# Sequence changes in a minibinder against the head-to-tail stopper

Target, the head-to-tail stopper: MPLGYTTRIEIVKPGRKTDPYNPGGAVLDWSPEAVTVVPVERLVSVQPNAQTETADHRVLLTSGWLLVTPPGMDLPLSAIDRVRFAGREVQVDGDVARWPHPTKPGGVHHVEAQLTAVSG

Starting minibinder: EIINSMKMPLSPAMKEYVADVLEELSKKYLPELGKEARENRAKRYVKKVTSLRVRQKNGKTLYRFKFKNGTEKDFYFDAQ

Backbone model:
């Protein structure tokens, strides 16, 4: 049994705004009035990335985290969303992995996502 | 379509996922095993898995396991 499902998170979904000087483009709006904050009822695991088997220890001490849901739990997290936990707000790095449930049609066994500091 | 794949080393969450899938495969292919025997078998085989690919297409889920001894095995569930 995986341990450490002790983290309360919120999902921050951005709003959209139109750039009046670039009408074909929509930009994300992260202002407090534009975002939708989705509290997640069940606890998940959010842990710092572990160091891997390489010779360069200093490079592997990253500021990233791995989010993992318990078995049977889906998560309304998209790759453009941010995640709040422990007083931090972070962004998804890459894709949100939804691992299929082996026996439930269309079901999700669990979700994994790499998280990283918001890019400036 | 490939939904997800992974390679060594397995995270604790992925070890649990692999164990759950292996247990369900034992129900399908070794129905004579009891629950405890299936769980113990799954725990042993998780240690031998080096990669897993999962595909979903046409209502079927395909699992492709690679093992430490170089063996590959494909299994599927009818997901409909």
């Amino acid at each position: 049994m995986p341990l450490g499902y002790t983290t309360r998170i919120e999902i921050v979904k951005p709003g959209r705004k139109t750039d009046p000087y670039n009408p074909g483009g929509a930009v994300l709006d992260w202002s407090p009035e534009a975002v939708t904050v989705v509290p997640v009822e069940r606890l998940v695991s959010v842990q710092p990335n572990a160091q891997t088997e390489t010779a360069d220890h200093r490079v592997l001490l990253t500021s990233g985290w791995l989010l993992v849901t318990p078995p049977g739990m889906d998560l309304p997290l998209s790759a453009i969303d941010r995640v709040r936990f422990a007083g931090r707000e972070v962004q998804v790095d890459g894709d949100v992995a939804r691992w299929p449930h082996p026996t439930k049609p269309g079901g999700v066994h669990h979700v994994e996502a790499q998280l990283t500091a918001v890019s400036g | 379509e490939i939904i997800n794949s992974m390679k060594m080393p397995l995270s604790p969450a992925m070890k649990e996922y692999v164990a759950d899938v292996l247990e369900e495969l034992s129900k399908k292919y070794l129905p004579e095993l009891g629950k405890e025997a299936r769980e113990n078998r799954a725990k042993r085989y998780v240690k031998k898995v080096t990669s897993l690919r999962v595909r979903q297409k046409n209502g079927k889920t395909l699992y492709r396991f690679k093992f430490k001894n170089g063996t590959e095995k494909d299994f599927y569930f009818d997901a409909q």

All structures and binding effects described here were predicted by computation, and none was measured.

## 1. S11T/Y17F/Y63F

Carrying S11T/Y17F/Y63F, the binder was predicted to bind less well than the starting design. Binder Y17, in helix 1, had lain against target W99, P100, H109 and H110 and hydrogen-bonded to the P100 backbone. Phenylalanine lacks the hydroxyl for that bond, a plausible cost, although the variant had no reliable placement to inspect.

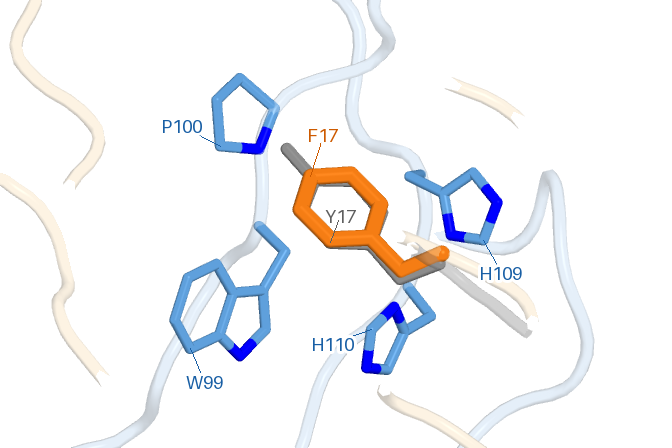
Y17F near target W99, P100, H109 and H110, with the old side chain gray, the new one orange and target residues blue. Only one of the repeated predictions is pictured each time, with dashes for its possible hydrogen bonds; some don't hold up in repeat predictions, and the text doesn't count them.

## 2. D20N/E24L/Y63R

Predicted binding after D20N/E24L/Y63R was weaker. Binder D20 had hydrogen-bonded to target H109, while binder E24 and Y63 had touched target P102. The new complex was uncertain, leaving the responsible change unidentified.

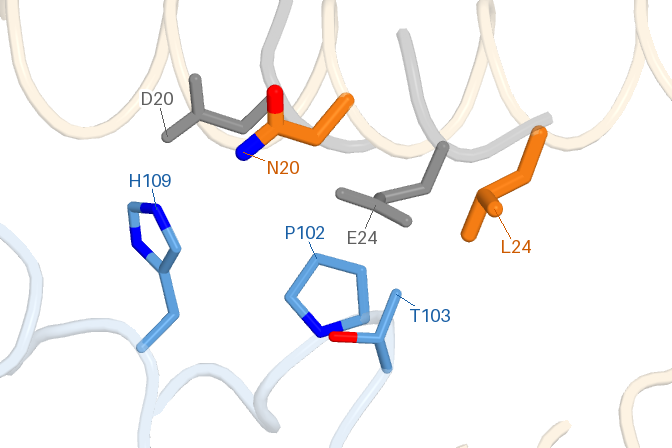
E24L and D20N near target P102, T103 and H109.

## 3. I3Y/S5Y/V54F

Given I3Y/S5Y/V54F, the binder was expected to bind worse. Its strand residues I3 and V54 had rested on target P100, and V54 also on W99. The aromatic replacements may have crowded this patch, but their positions were unresolved.

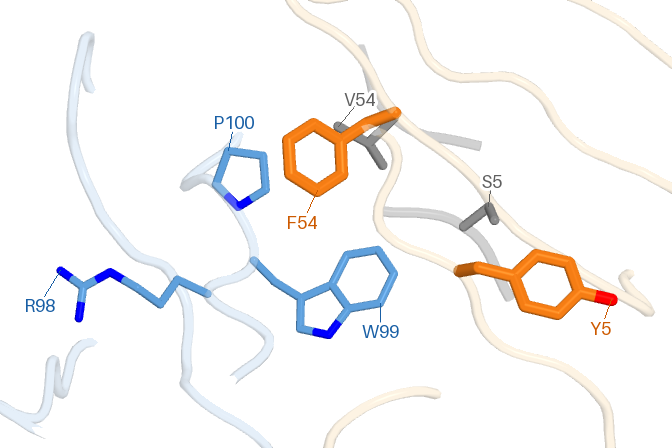
V54F and S5Y near target R98, W99 and P100.

## 4. N4L/A13L/A79I

N4L/A13L/A79I was flagged for a predicted affinity loss. Binder N4 had hydrogen-bonded to the target R98 backbone, and binder A13 had touched target V68. No dependable arrangement emerged to explain the loss.

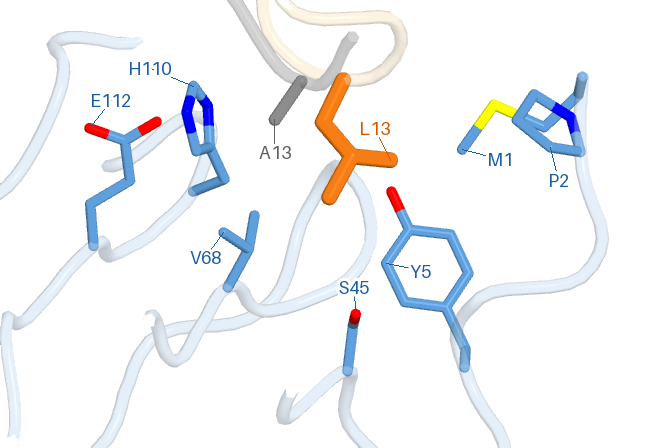
A13L amid target residues including Y5, V68, H110 and E112.

## 5. A13I/E16R/F77L

With A13I/E16R/F77L, computed affinity rose above that of the starting design. In helix 1, I13 kept alanine's contact with target V68 and also reached P71 and H110. Binder R16 settled against target P71, which glutamate had only grazed, while L77 in strand 4 still met target P102. Fuller packing along the helix probably helped, though no change was isolated. All three were carried forward.

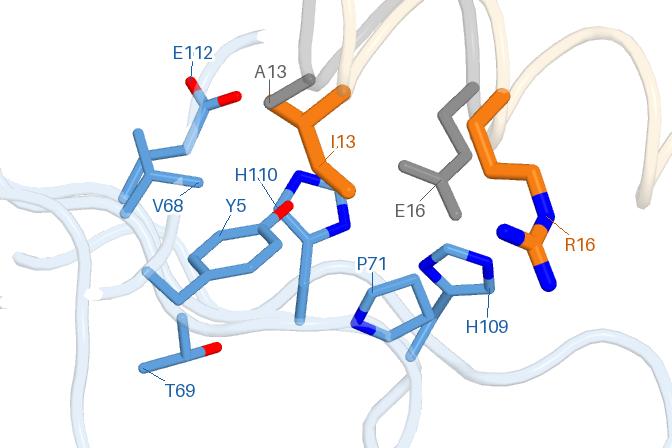
A13I and E16R with target residues including V68, P71 and H110.

## 6. E24A/N40I

Carrying E24A/N40I, the binder improved on the best design so far in predicted binding. In helix 1, A24 kept glutamate's contact with target P102 but lost T103. Position 40, in helix 2, made no lasting target contact either way. Alanine favors helices and may suit a proline surface better than a charged group, but the contacts alone did not explain the gain. Both changes were kept.

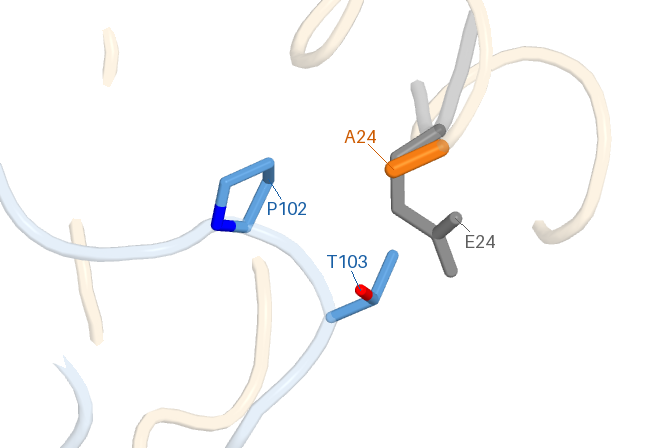
E24A beside target P102 and T103.

## 7. I13P/V21Y

Modelled binding after I13P/V21Y was far weaker. Binder I13 had contacted target V68, P71 and H110, and binder V21 target P102. The variant could not be placed reliably; proline may have distorted helix 1, or tyrosine may have been too large.

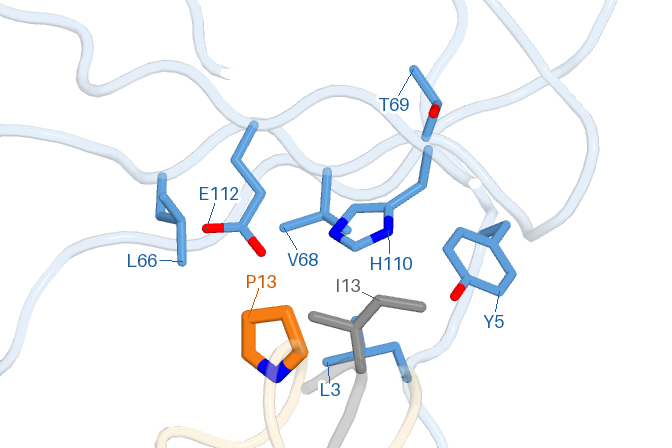
I13P amid target residues including Y5, V68 and H110.

## 8. S5T/D20R/A79S

Given S5T/D20R/A79S, the binder was expected to bind worse. Its R20 lay against target P102, giving up aspartate's hydrogen bond to H109. Its loop residue S79 lost the backbone hydrogen bond that alanine had made with target G106. Either loss could have mattered, whereas binder position 5 remained marginal.

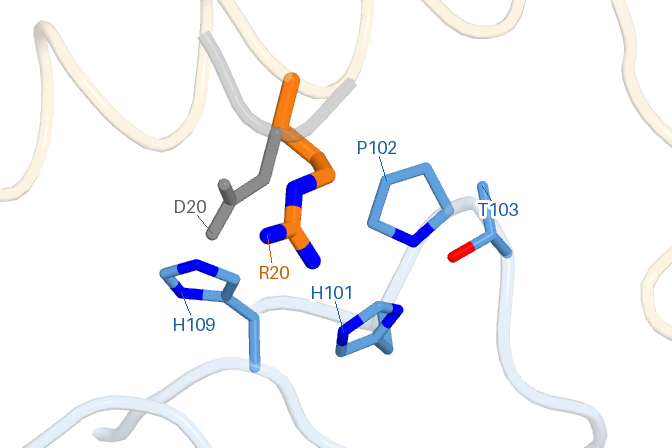
D20R near target H101, P102, T103 and H109.

## 9. N4E/Y17N

N4E/Y17N was flagged for a large predicted affinity loss, and no convincing complex formed. Asparagine is too short to reproduce tyrosine's packing across target W99, P100, H109 and H110. That seemed the likelier cause, though the new charge at binder position 4 could have contributed.

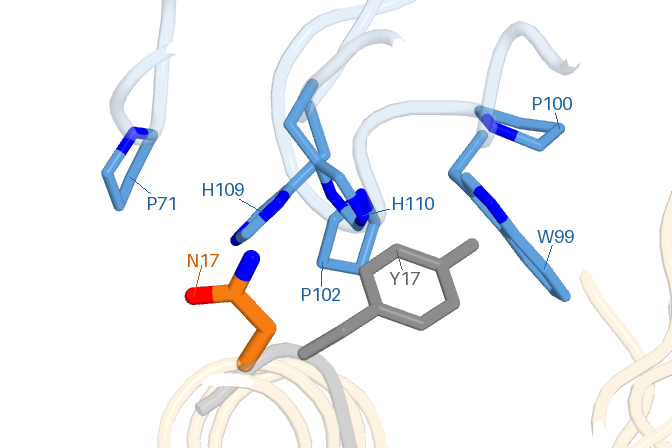
Y17N, overlaid on the earlier design's pose, near target W99, P100, H109 and H110.

## 10. I13V/D20R/Y63M

With I13V/D20R/Y63M, computed affinity fell far below that of the best design so far. Valine shortened the side chain facing target V68, P71 and H110, and arginine again replaced the partner of target H109. Binder Y63 had by then only skimmed the target. The helix changes were therefore the likelier causes, although the new geometry was uncertain.

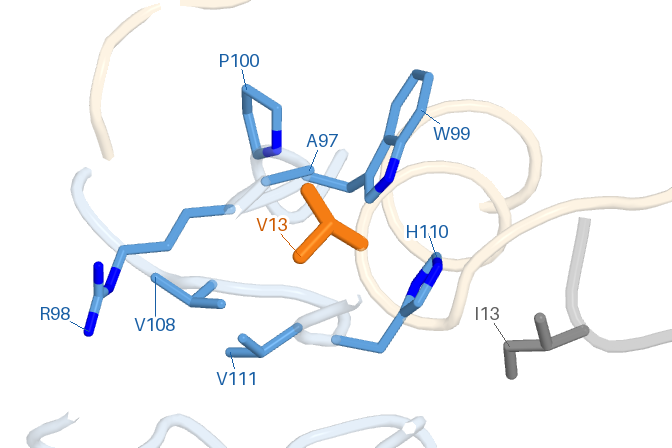
I13V, overlaid on the earlier design's pose, with target residues including W99, P100 and H110.

## 11. N4M/T61Q/Q80Y

Carrying N4M/T61Q/Q80Y, the binder was essentially unchanged in predicted binding. Its M4 traded the hydrogen bond to target R98 for packing against A97, R98 and W99. Binder Q61 bonded to the target H101 backbone and binder Y80 met target P105, but binder Q56 left target P100. Gains and losses may have cancelled, and the changes were not kept.

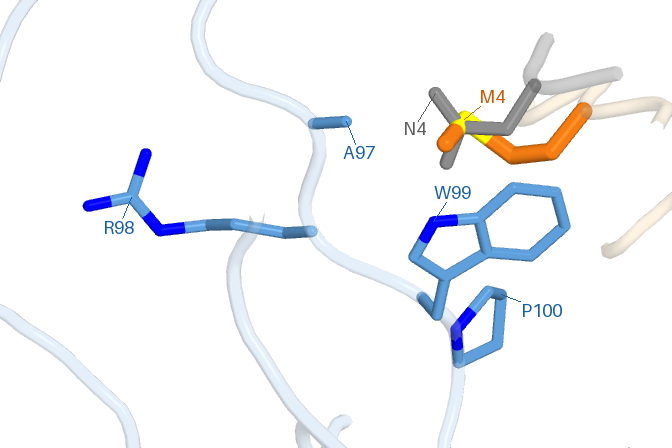
N4M beside target A97, R98, W99 and P100.

## 12. D20S/A79I

Predicted binding after D20S/A79I was much weaker. Both new residues only brushed the target, and the hydrogen bonds to target H109 and G106 disappeared. As in variant 8, this suggested that at least one of those bonds mattered.

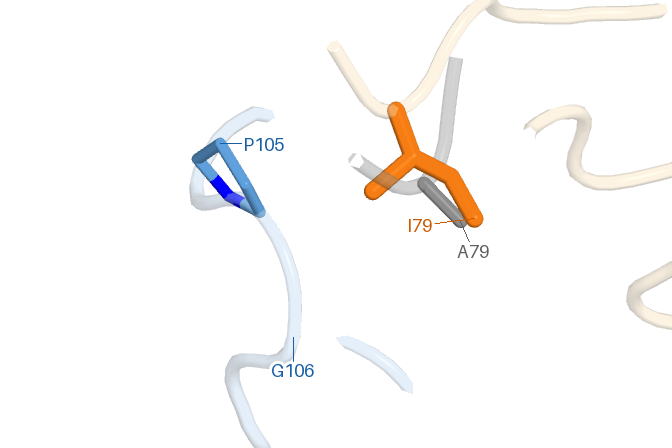
A79I beside target P105 and G106.

## 13. N4E/R16K/V54W

Given N4E/R16K/V54W, the binder was expected to bind less well. Its E4 still touched target W99 but no longer bonded to R98, while its K16 and W54 kept their predecessors' partners. Binder A79 gained target P105, but binder Q56 lost P100, perhaps displaced by the bulky tryptophan on the same strand.

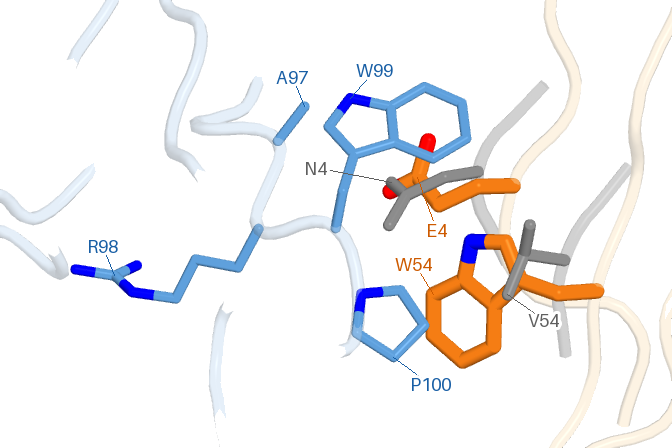
V54W and N4E near target A97, R98, W99 and P100.

## 14. M6F/Y17R/Y63R

M6F/Y17R/Y63R was flagged for a steep drop in predicted affinity, with no trustworthy placement. Binder M6 and Y17 had both leaned on target W99. Flexible, charged arginine was probably a poor substitute for the ring of Y17, although the accompanying changes obscured its share.

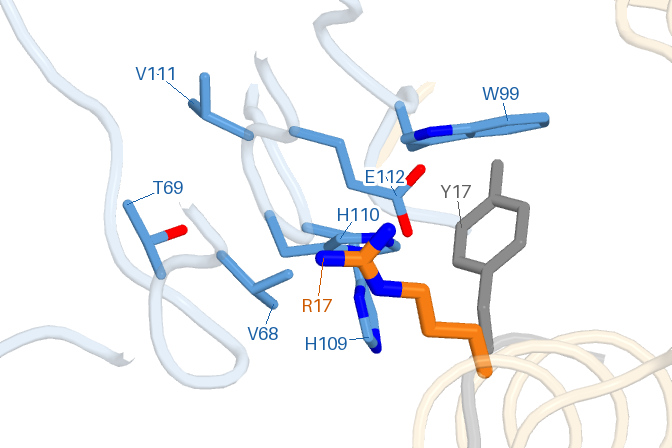
Y17R, overlaid on the earlier design's pose, with target residues including W99, H109 and H110.

## 15. S5E/R16E

With S5E/R16E, modelled affinity was lowered. Binder position 5 still grazed target W99 and position 16 still met target P71, so the contacts offered no explanation. The added negative charge may have been unfavorable.

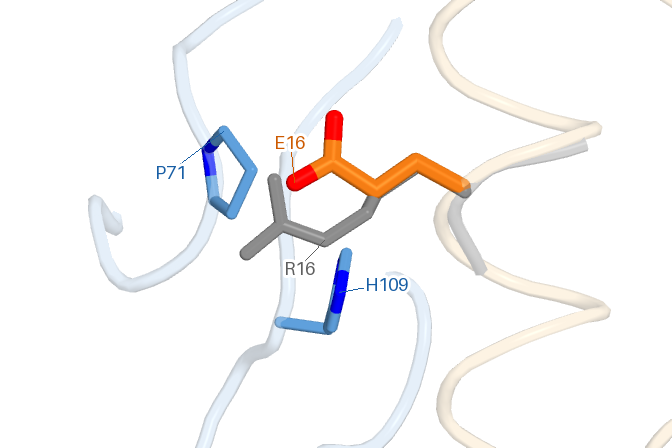
R16E near target P71 and H109.

## 16. I13Y/Y17E/L77I

Carrying I13Y/Y17E/L77I, the binder was severely impaired in predicted binding. Its I13 and Y17 had both packed against target H110, and its L77 against target P102. Enlarging position 13 while putting an acid at 17 plausibly spoiled the helix's fit, but the new contacts could not be determined.

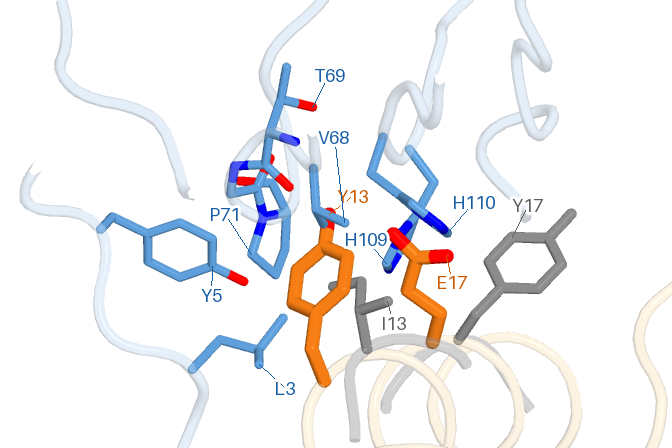
I13Y and Y17E, overlaid on the earlier design's pose, near target V68, P71, H109 and H110.

## 17. N4V/M14Y

Computed binding after N4V/M14Y was weaker. Binder Y14, in helix 1, kept methionine's contact with target W99 and added a hydrogen bond to E112. Binder V4 touched target W99 but lost the R98 bond. The new bond apparently did not offset the costs of the pair.

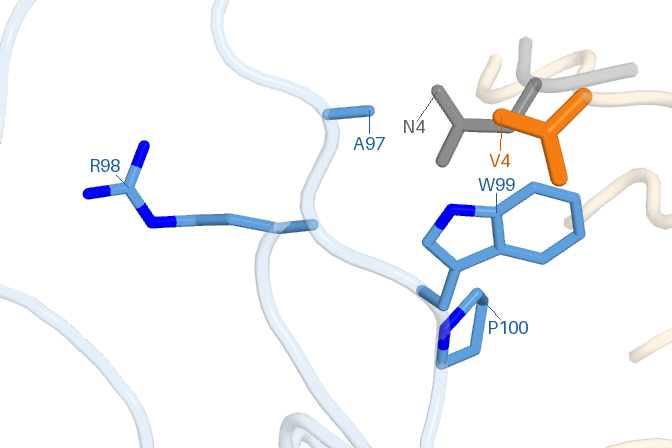
N4V beside target A97, R98, W99 and P100.

## 18. P12A/Q56R/A79F

Given P12A/Q56R/A79F, the binder was expected to bind worse. Its F79 spread across target P102, T103, K104 and P105 but lost the backbone bond to G106. Binder R56 still met target P100, and position 12 had no persistent contact. The added packing may have been worth less than that bond.

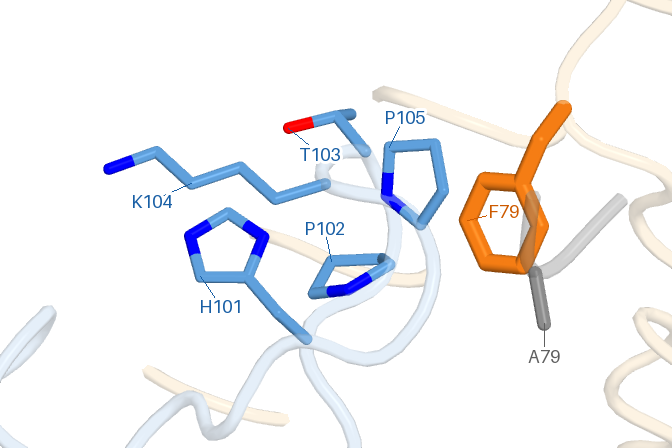
A79F, with the old binder overlaid on the new pose, near target H101 through P105.

## 19. N4L/E39I/S51M

With N4L/E39I/S51M, predicted affinity rose above that of the best design so far. In strand 1, L4 gave up the bond to target R98 and packed against A97 and W99, nonpolar partners suited to leucine. Binder positions 39 and 51 made no consistent target contact before or after, but could have acted through the fold. N4L had also appeared in the weaker variant 4, so the accompanying changes or the background evidently mattered. All three changes were kept.

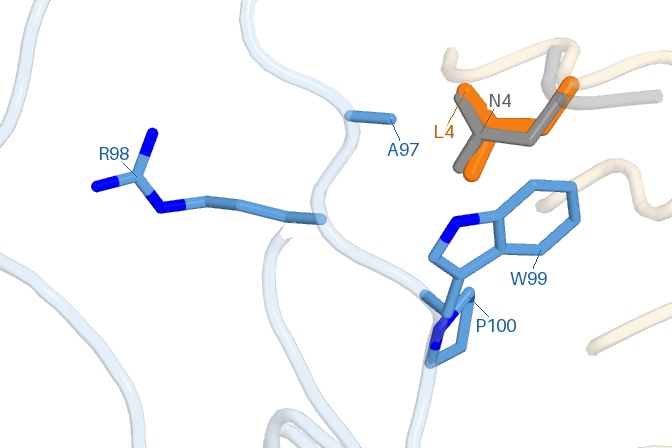
N4L beside target A97, R98, W99 and P100.

## Final design and the target's preferences

Variant 19 was the best overall, carrying N4L/A13I/E16R/E24A/E39I/N40I/S51M/F77L. It was predicted to bind far better than the starting design, with a confidently modelled interface.

Final sequence: EIILSMKMPLSPIMKRYVADVLEALSKKYLPELGKEARIIRAKRYVKKVTMLRVRQKNGKTLYRFKFKNGTEKDFYLDAQ

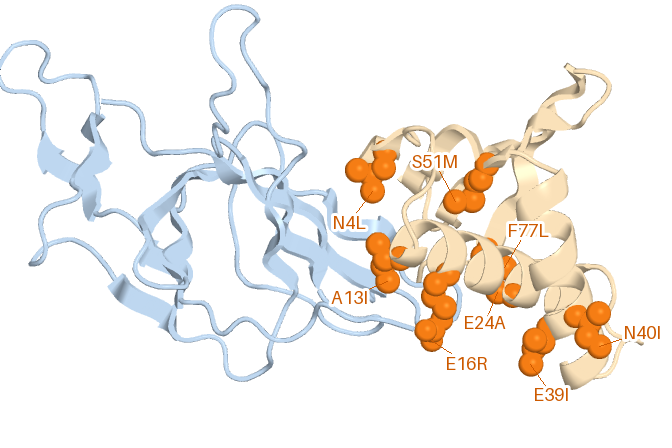
The final complex, with the target pale blue, the binder pale orange and side chains that differ from the start as orange spheres.

The predictions favored a binder that covered target W99, P100 and P102 with mostly nonpolar side chains. Binder Y17 appeared central, supplying both a ring and a hydrogen bond to the target P100 backbone; every variant replacing it fared worse, though always alongside other changes. Binder L4, M6, M14 and V54 surrounded target W99, binder Q56 and T61 bordered target P100, and the binder's aliphatic V21, A24 and L77 met target P102. Toward target V68 and P71, the favored residues were isoleucine at 13 and arginine at 16.

The predictions also favored aspartate at 20, bonded to target H109, and alanine at 79, whose backbone bonded to target G106. They argued against combinations that sacrificed these bonds or Y17, placed proline at 13, put bulky aromatics at 13, 21 or 54, or added acids at 4, 5 or 16.